Binder side chains at the surface of a GCN5-related N-acetyltransferase

A surface that mixes charged groups with exposed aromatic rings poses a chemical problem: a binder must cover the nonpolar parts while compensating any polar group it takes away from water. The site considered here, on a GCN5-related N-acetyltransferase from Cyanophyceae, posed that problem to a 63-residue minibinder built from two helices and a connecting loop. All structures and outcomes were computed rather than measured, with changes in binding reflecting how a structure prediction model judged each variant's interface.

Target sequence: MDSARIAICWVNWDIEPENFLCKLDQQMVMKNYYQDFLIRDWVQSDRTRAAEVISYVLSEYGLGWEPKGADRDVLRVEECYLATGGEFWVIEHQSQLVGTGAYYPIQRGEKAVEIRKMYLLPSIRGLGLGKYLLQQLEAAIAERGFEQIWIETASVLVEAVKLYESNGYTPATGVETIRCDRVYFKSLVNGH

Starting binder sequence: MKKRKLSKKERKEQTIEDIIQETELHIEVHGRAKASGWATEEDLQEFINMFLKWLKRQLKKLQ

Backbone model:
């Protein structure tokens, strides 16, 4: 299969309207429900609210919003995720964004991606949504032919740590993100 | 949020910051596209060409 081309899309730096003039051959569109929660693809109109959700959750744990560092990708979803074969999803509840989840390819390891930006507002935790979201990301990653998943996180995000460890992720070394102090790894290929 | 029009000095400082940020982003995006396994050499060259065109325009703003 050679038709699954990653759209190389570059937000026009010198053109005022953001324009996704992508040569995009997408094979999949994310739209799925968990209870009353809609998990769907991020679109440009989500940029501000997704950043707000992420910033809110970071502040809950005493972590800073870093728009020129660790969180630049939230402001540049088109370039960081969509243009490189990654995905960025948002979660809606009652027409409001309440969570995010994402991945993109990385050069680390072999046929690898990094899962990033898995954040849920506090009011919607404890409903199994985090596990469902992780499982959906893993399914999408596997369907795209990737074989390894890497996740960096901060240990103060105790719900995230528990989620990864209870879903087959094992500790690894080589944290690359300054805000993070844990790296997790999961291989998708030896599960078959 | 912008509250007022930027001064000439402020515009040059913003342009320099934009160059730094976009250069770092270009390097990261190029690496991710290459790691995807589906970006062709033509796709990767297009990334480089688009970045270089944009960079040339930013440098003119500093003159």
């Amino acid at each position: 299969m050679d038709s699954a081309r990653i759209a190389i899309c570059w937000v026009n730096w010198d053109i005022e309207p953001e324009n996704f003039l992508c040569k995009l051959d997408q094979q999949m569109v994310m739209k799925n429900y968990y209870q009353d929660f809609l998990i769907r693809d991020w679109v440009q109109s989500d940029r501000t609210r997704a950043a707000e959700v992420i910033s809110y959750v970071l502040s809950e744990y005493g972590l800073g919003w870093e728009p020129k560092g660790a969180d630049r990708d939230v402001l540049r979803v088109e370039e960081c995720y969509l243009a490189t074969g990654g995905e960025f999803w948002v979660i809606e509840h009652q027409s409001q964004l309440v969570g995010t989840g994402a991945y993109y390819p990385i050069q680390r390891g072999e046929k690898a991606v990094e899962i990033r930006k898995m954040y849920l507002l506090p009011s919607i935790r404890g409903l199994g949504l985090g596990k469902y979201l992780l499982q959906q990301l893993e399914a999408a990653i596997a369907e795209r032919g990737f074989e390894q998943i890497w996740i960096e996180t901060a240990s103060v995000l105790v719900e995230a740590v528990k989620l990864y460890e209870s879903n087959g992720y094992t500790p690894a070394t080589g944290v690359e993100t300054i805000r993070c102090d844990r790296v997790y790894f999961k291989s998708l290929v030896n599960g078959h | 949020m912008k509250k007022r029009k930027l001064s000439k000095k402020e515009r040059k400082e913003q342009t320099i910051e934009d160059i730094i940020q976009e250069t770092e982003l270009h390097i990261e995006v190029h690496g991710r596209a290459k790691a995807s396994g589906w970006a062709t050499e033509e796709d990767l060259q297009e990334f480089i060409n688009m970045f270089l065109k944009w960079l040339k325009r930013q440098l003119k703003k500093l003159q």

Each mutation was made in the baseline, meaning the best binder design up to that point.

Q21->D made the binder more likely to bind, by the model. The glutamine, in helix 1, had rested against target K68 and hydrogen-bonded to target R72, whereas the aspartate only grazed R72. Direct contacts did not explain the gain, although a negative charge plausibly suited these positive neighbours. This mutant became the baseline.

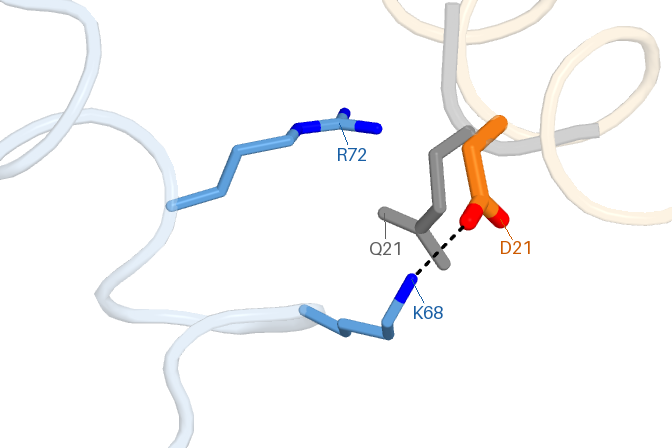
Q21->D, with the old side chain in gray, the new one in orange, and target K68 and R72 in blue. These views use one predicted model apiece and draw its polar contacts as dashes; only those that persist from model to model count as bonds in the text.

With A39->Y, the model judged binding more likely. The alanine, in the binder's loop, had scarcely reached target I6, while the tyrosine hydrogen-bonded to the backbone of target A83, perhaps anchoring the loop. Elsewhere, binder E24 gained a salt bridge to target R72, and binder L25 and M50 lost contact with target R76 and W10, respectively. The mutation was carried forward.

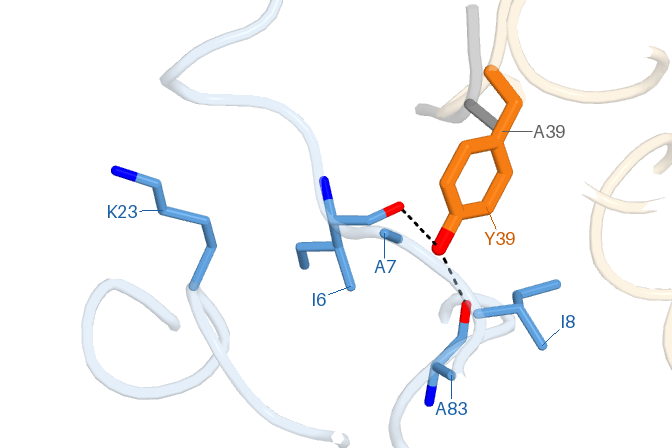
A39->Y beside target I6, K23 and A83.

F47->M left the predicted likelihood of binding about the same. The phenylalanine in helix 2 had only brushed target W10, and methionine found no steady partner, so there was apparently little to lose. The baseline kept F47.

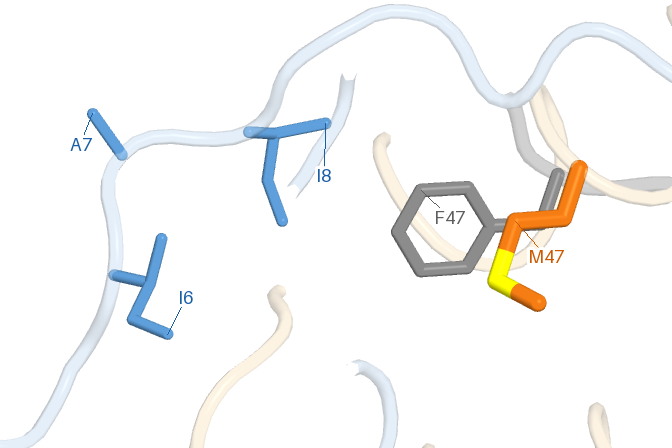
F47->M near target I6, A7 and I8.

The R32->E mutant was far less likely to bind, by the model, and was dropped. The arginine had extended from helix 1 to lie against target T84 and Y104, hydrogen-bonding to the latter. With glutamate, the binder could not be placed confidently. A shorter, oppositely charged side chain presumably could not reproduce those interactions.

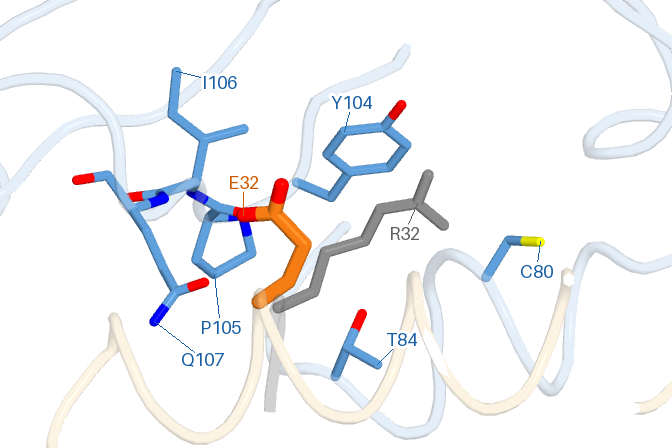
R32->E laid onto the baseline's pose, with target T84, Y104 and P105.

R32->V also made binding far less likely in the prediction, and was not kept. No reliable arrangement emerged to replace the one involving target T84 and Y104. Because valine is neutral, the loss of arginine's own chemistry seemed a better explanation than charge repulsion alone.

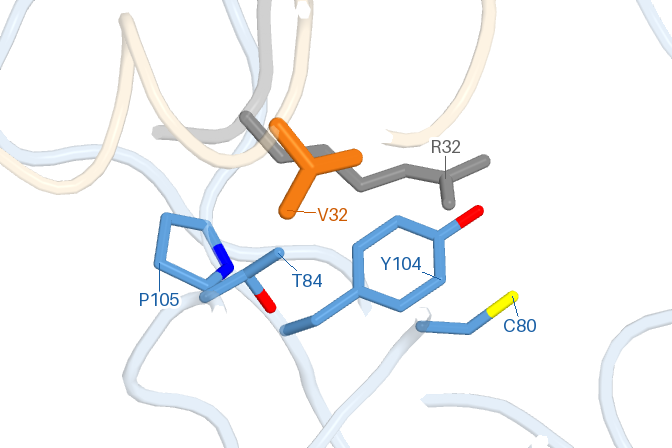
R32->V with target C80, T84, Y104 and P105.

The model rated V29->N more likely to bind, making it the new baseline. In helix 1, valine had touched target E79, whereas asparagine settled against target W10, C80 and T84. Binder L25 regained target R76, and binder R57 gained a hydrogen bond to the backbone of target W13. A compact amide may have fitted this partly polar patch better than a branched hydrocarbon.

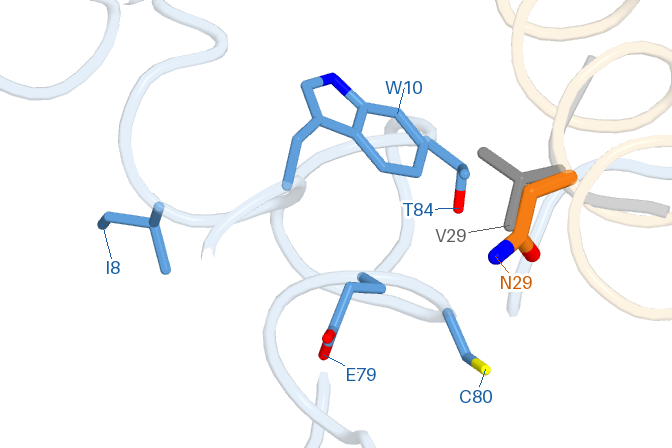
V29->N among target W10, E79, C80 and T84.

After E24->D, binding was about as likely as before, by the model. The shorter acid in helix 1 gave up glutamate's salt bridge to target R72 and retained only a glancing contact. That bridge seemed dispensable, perhaps because binder E28 could also pair with R72. The baseline stayed unchanged.

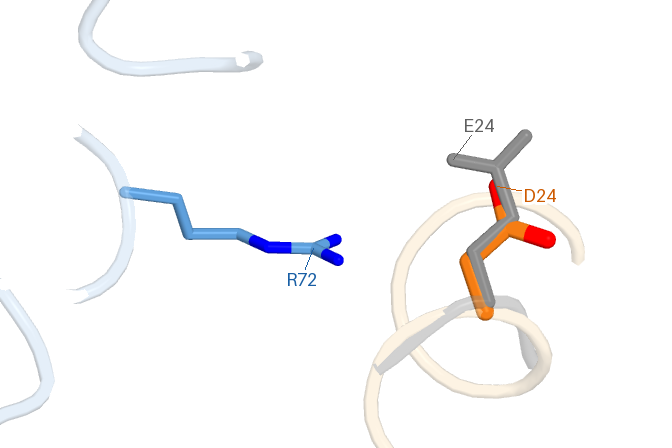
E24->D next to target R72.

F51->L produced a mutant that the model found far less likely to bind, so F51 stayed. Its ring had pressed from helix 2 against target W13, which leucine hardly reached. Binder E24 also lost its salt bridge to target R72, binder Y39 its hydrogen bond to target A83, and binder M50 its contact with target I15. The broad aromatic face probably helped seat the whole binder.

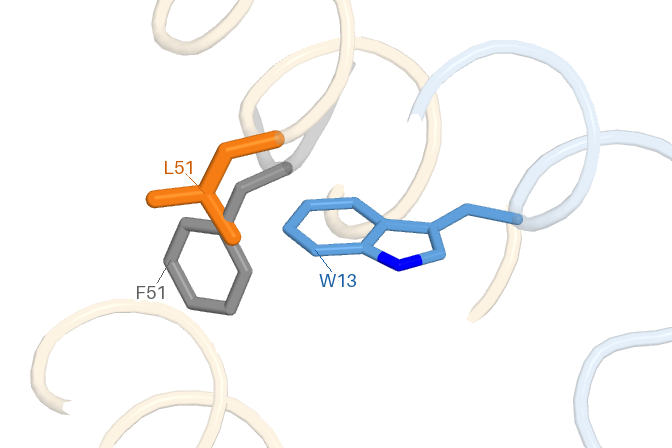
F51->L beside target W13.

For R32->I, predicted binding was far less likely, and arginine was retained. The model offered no trustworthy placement for this mutant. Isoleucine is larger than valine, but it still lacks the reach and hydrogen-bonding tip that arginine had presented to target T84 and Y104.

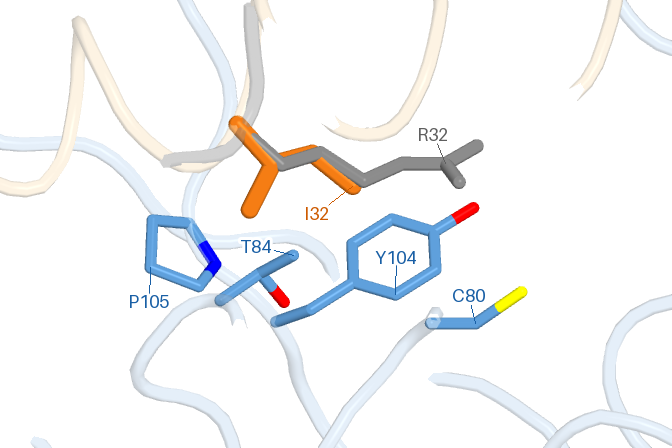
R32->I laid onto the baseline's pose, with target C80, T84 and Y104.

F47->V made no appreciable difference to the modelled chance of binding and was not adopted. In this baseline the phenylalanine did lean on target W10, and valine made no lasting contact. Backbone hydrogen bonds from binder D21 to target R72 and from binder R57 to target W13 also disappeared, suggesting that these interactions were not essential.

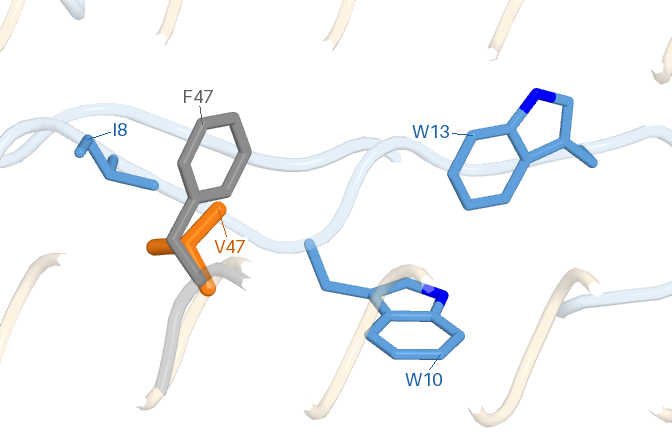
F47->V near target I8, W10 and W13.

A35->L left the binder less likely to bind, by the model, and was set aside. Both side chains, late in helix 1, lay against the target loop at P105, I106 and Q107. With leucine, however, binder S36 lost target P105, and binder R57 lost its hydrogen bond to target W13. Binder H26 moved from target W13 to W10, and binder F47 picked up target A7. The extra bulk may have nudged the helix out of a close fit.

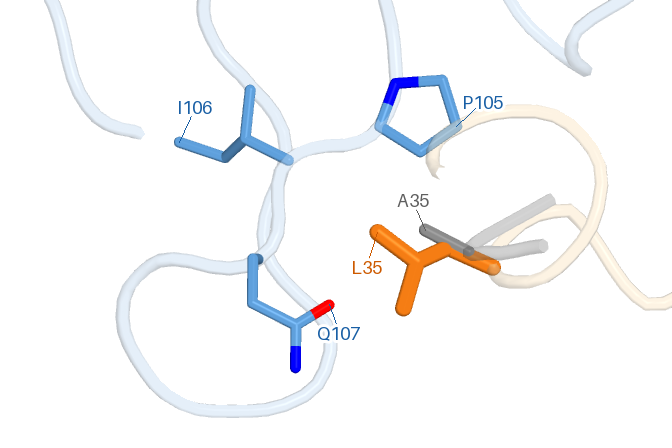
A35->L with target P105, I106 and Q107.

The E46->V mutant was predicted to be about as likely to bind as the baseline, which was retained. Glutamate had no consistent target partner, and valine only skimmed target I6 and W10. This helix 2 position appeared peripheral.

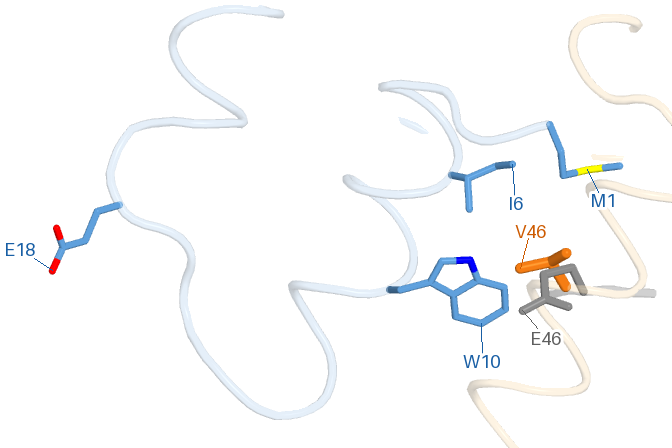
E46->V near target M1, I6, W10 and E18.

By the model, E22->M made binding less likely, so the glutamate remained. Its salt bridge from helix 1 to target R76 was exchanged for methionine contact with target W13. Binder H26 switched from that tryptophan to target W10, binder F51 lost the W13 ring too, and binder M50 lost target I15. Methionine may thus have sacrificed a charge pair while displacing useful neighbours.

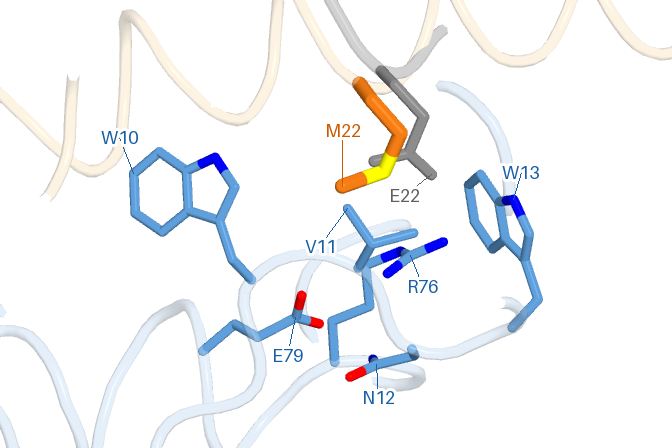
E22->M among target W10, W13 and R76.

W38->F left binding about equally likely in the model and was not carried forward. The loop tryptophan had contacted target K23, G85 and R144, and phenylalanine traded K23 for target F146. The binder shifted, bringing its R32 against target P105 and losing the backbone hydrogen bonds involving its D21 and R57. A smaller aromatic ring seemed adequate here.

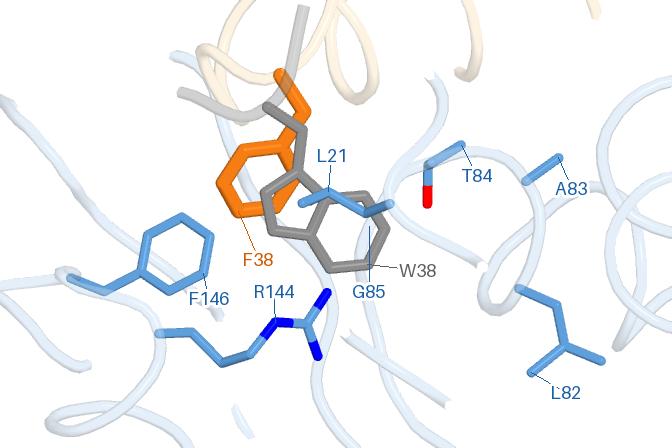
W38->F with target G85, R144 and F146.

With L25->E, the binder became far less likely to bind, by the model, and the mutation was discarded. Leucine in helix 1 had nestled against target R72 and R76, while the mutant had no dependable docked position. An acid might seem a natural partner for arginines, but their side chains also have hydrocarbon stems, which probably favored nonpolar cover at this spot.

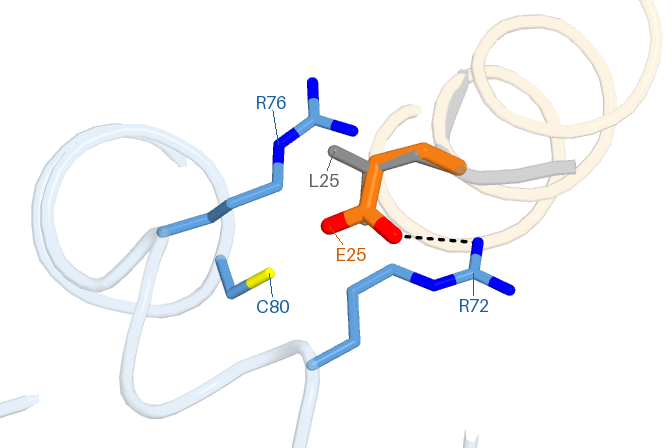
L25->E beside target R72, R76 and C80.

The model judged R32->L far less likely to bind, and the baseline held. Arginine's contacts with target T84 and Y104 again gave way to an uncertain placement. Leucine generally suits helices better than valine or isoleucine, so poor helix formation was an unlikely common cause.

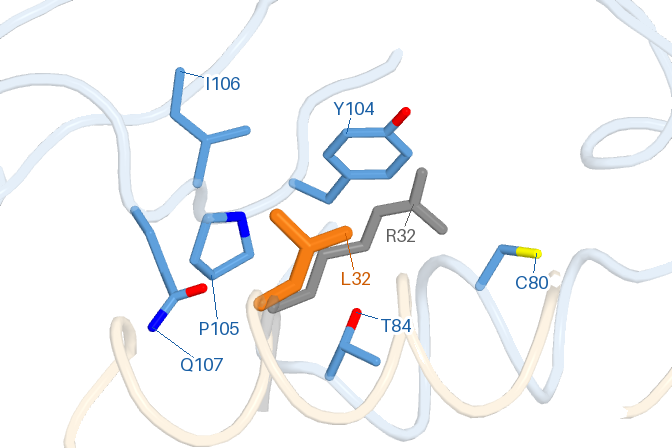
R32->L laid onto the baseline's pose, with target T84, Y104 and P105.

N29->Y made predicted binding far less likely, and asparagine was kept. Tyrosine still touched target W10 and T84 but exchanged target C80 for A83, while binder L25 came away from target R72 and R76. The large ring may have propped helix 1 off the surface.

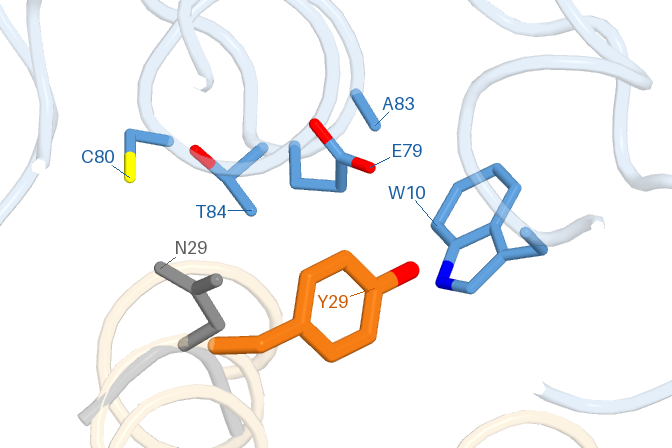
N29->Y among target W10, C80, A83 and T84.

The F47->K mutant was neither clearly more nor less likely to bind, by the model, and did not replace the baseline. Lysine lay against target W10 as phenylalanine had, presumably using its hydrocarbon stem. The binder shifted, and its F51 and R57 lost their interactions with target W13. The contacts did not explain why losing F51's packing was tolerated here.

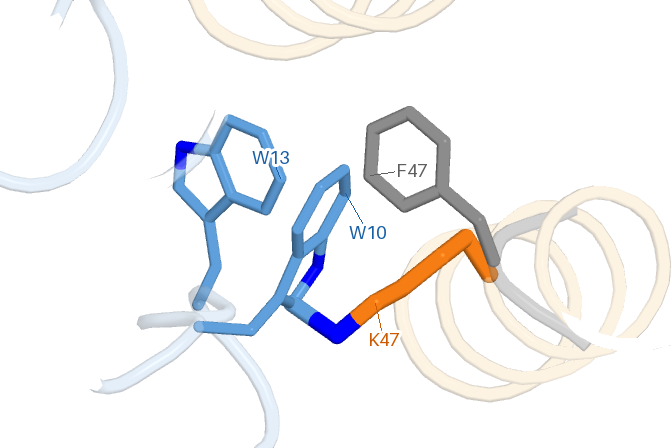
F47->K beside target W10 and W13.

The best design overall was Q21->D + A39->Y + V29->N, which the model found far more likely to bind than the starting binder. Its interface was confidently predicted and included a salt bridge between binder D21 and target K68.

Final binder sequence: MKKRKLSKKERKEQTIEDIIDETELHIENHGRAKASGWYTEEDLQEFINMFLKWLKRQLKKLQ

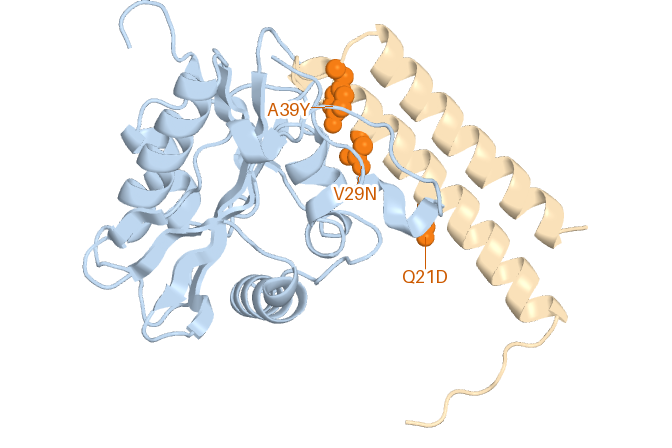
The final complex, with the target in pale blue, the binder in pale orange, and side chains that differ from the start as orange spheres.

The predictions favored a first helix that met target K68, R72 and R76 with acidic side chains, notably binder D21 and E22, while keeping a nonpolar leucine at binder position 25. Further along that helix, they favored a compact, polar asparagine at 29, a small alanine at 35, and arginine at 32 reaching target Y104, a role no tested substitute filled. The binder's loop did best with tyrosine at 39, hydrogen-bonded to the target backbone, and accepted either aromatic tried at 38. In helix 2, binder F51 and the unvaried W54 covered target W13, whereas binder positions 46 and 47 tolerated change, as did the length of the acid at 24 in helix 1. By the model, the binder changes to avoid were replacing R32, putting an acid at 25, trading the acid at 22 for a nonpolar chain, adding bulk at 29 or 35, and giving up the aromatic ring at 51.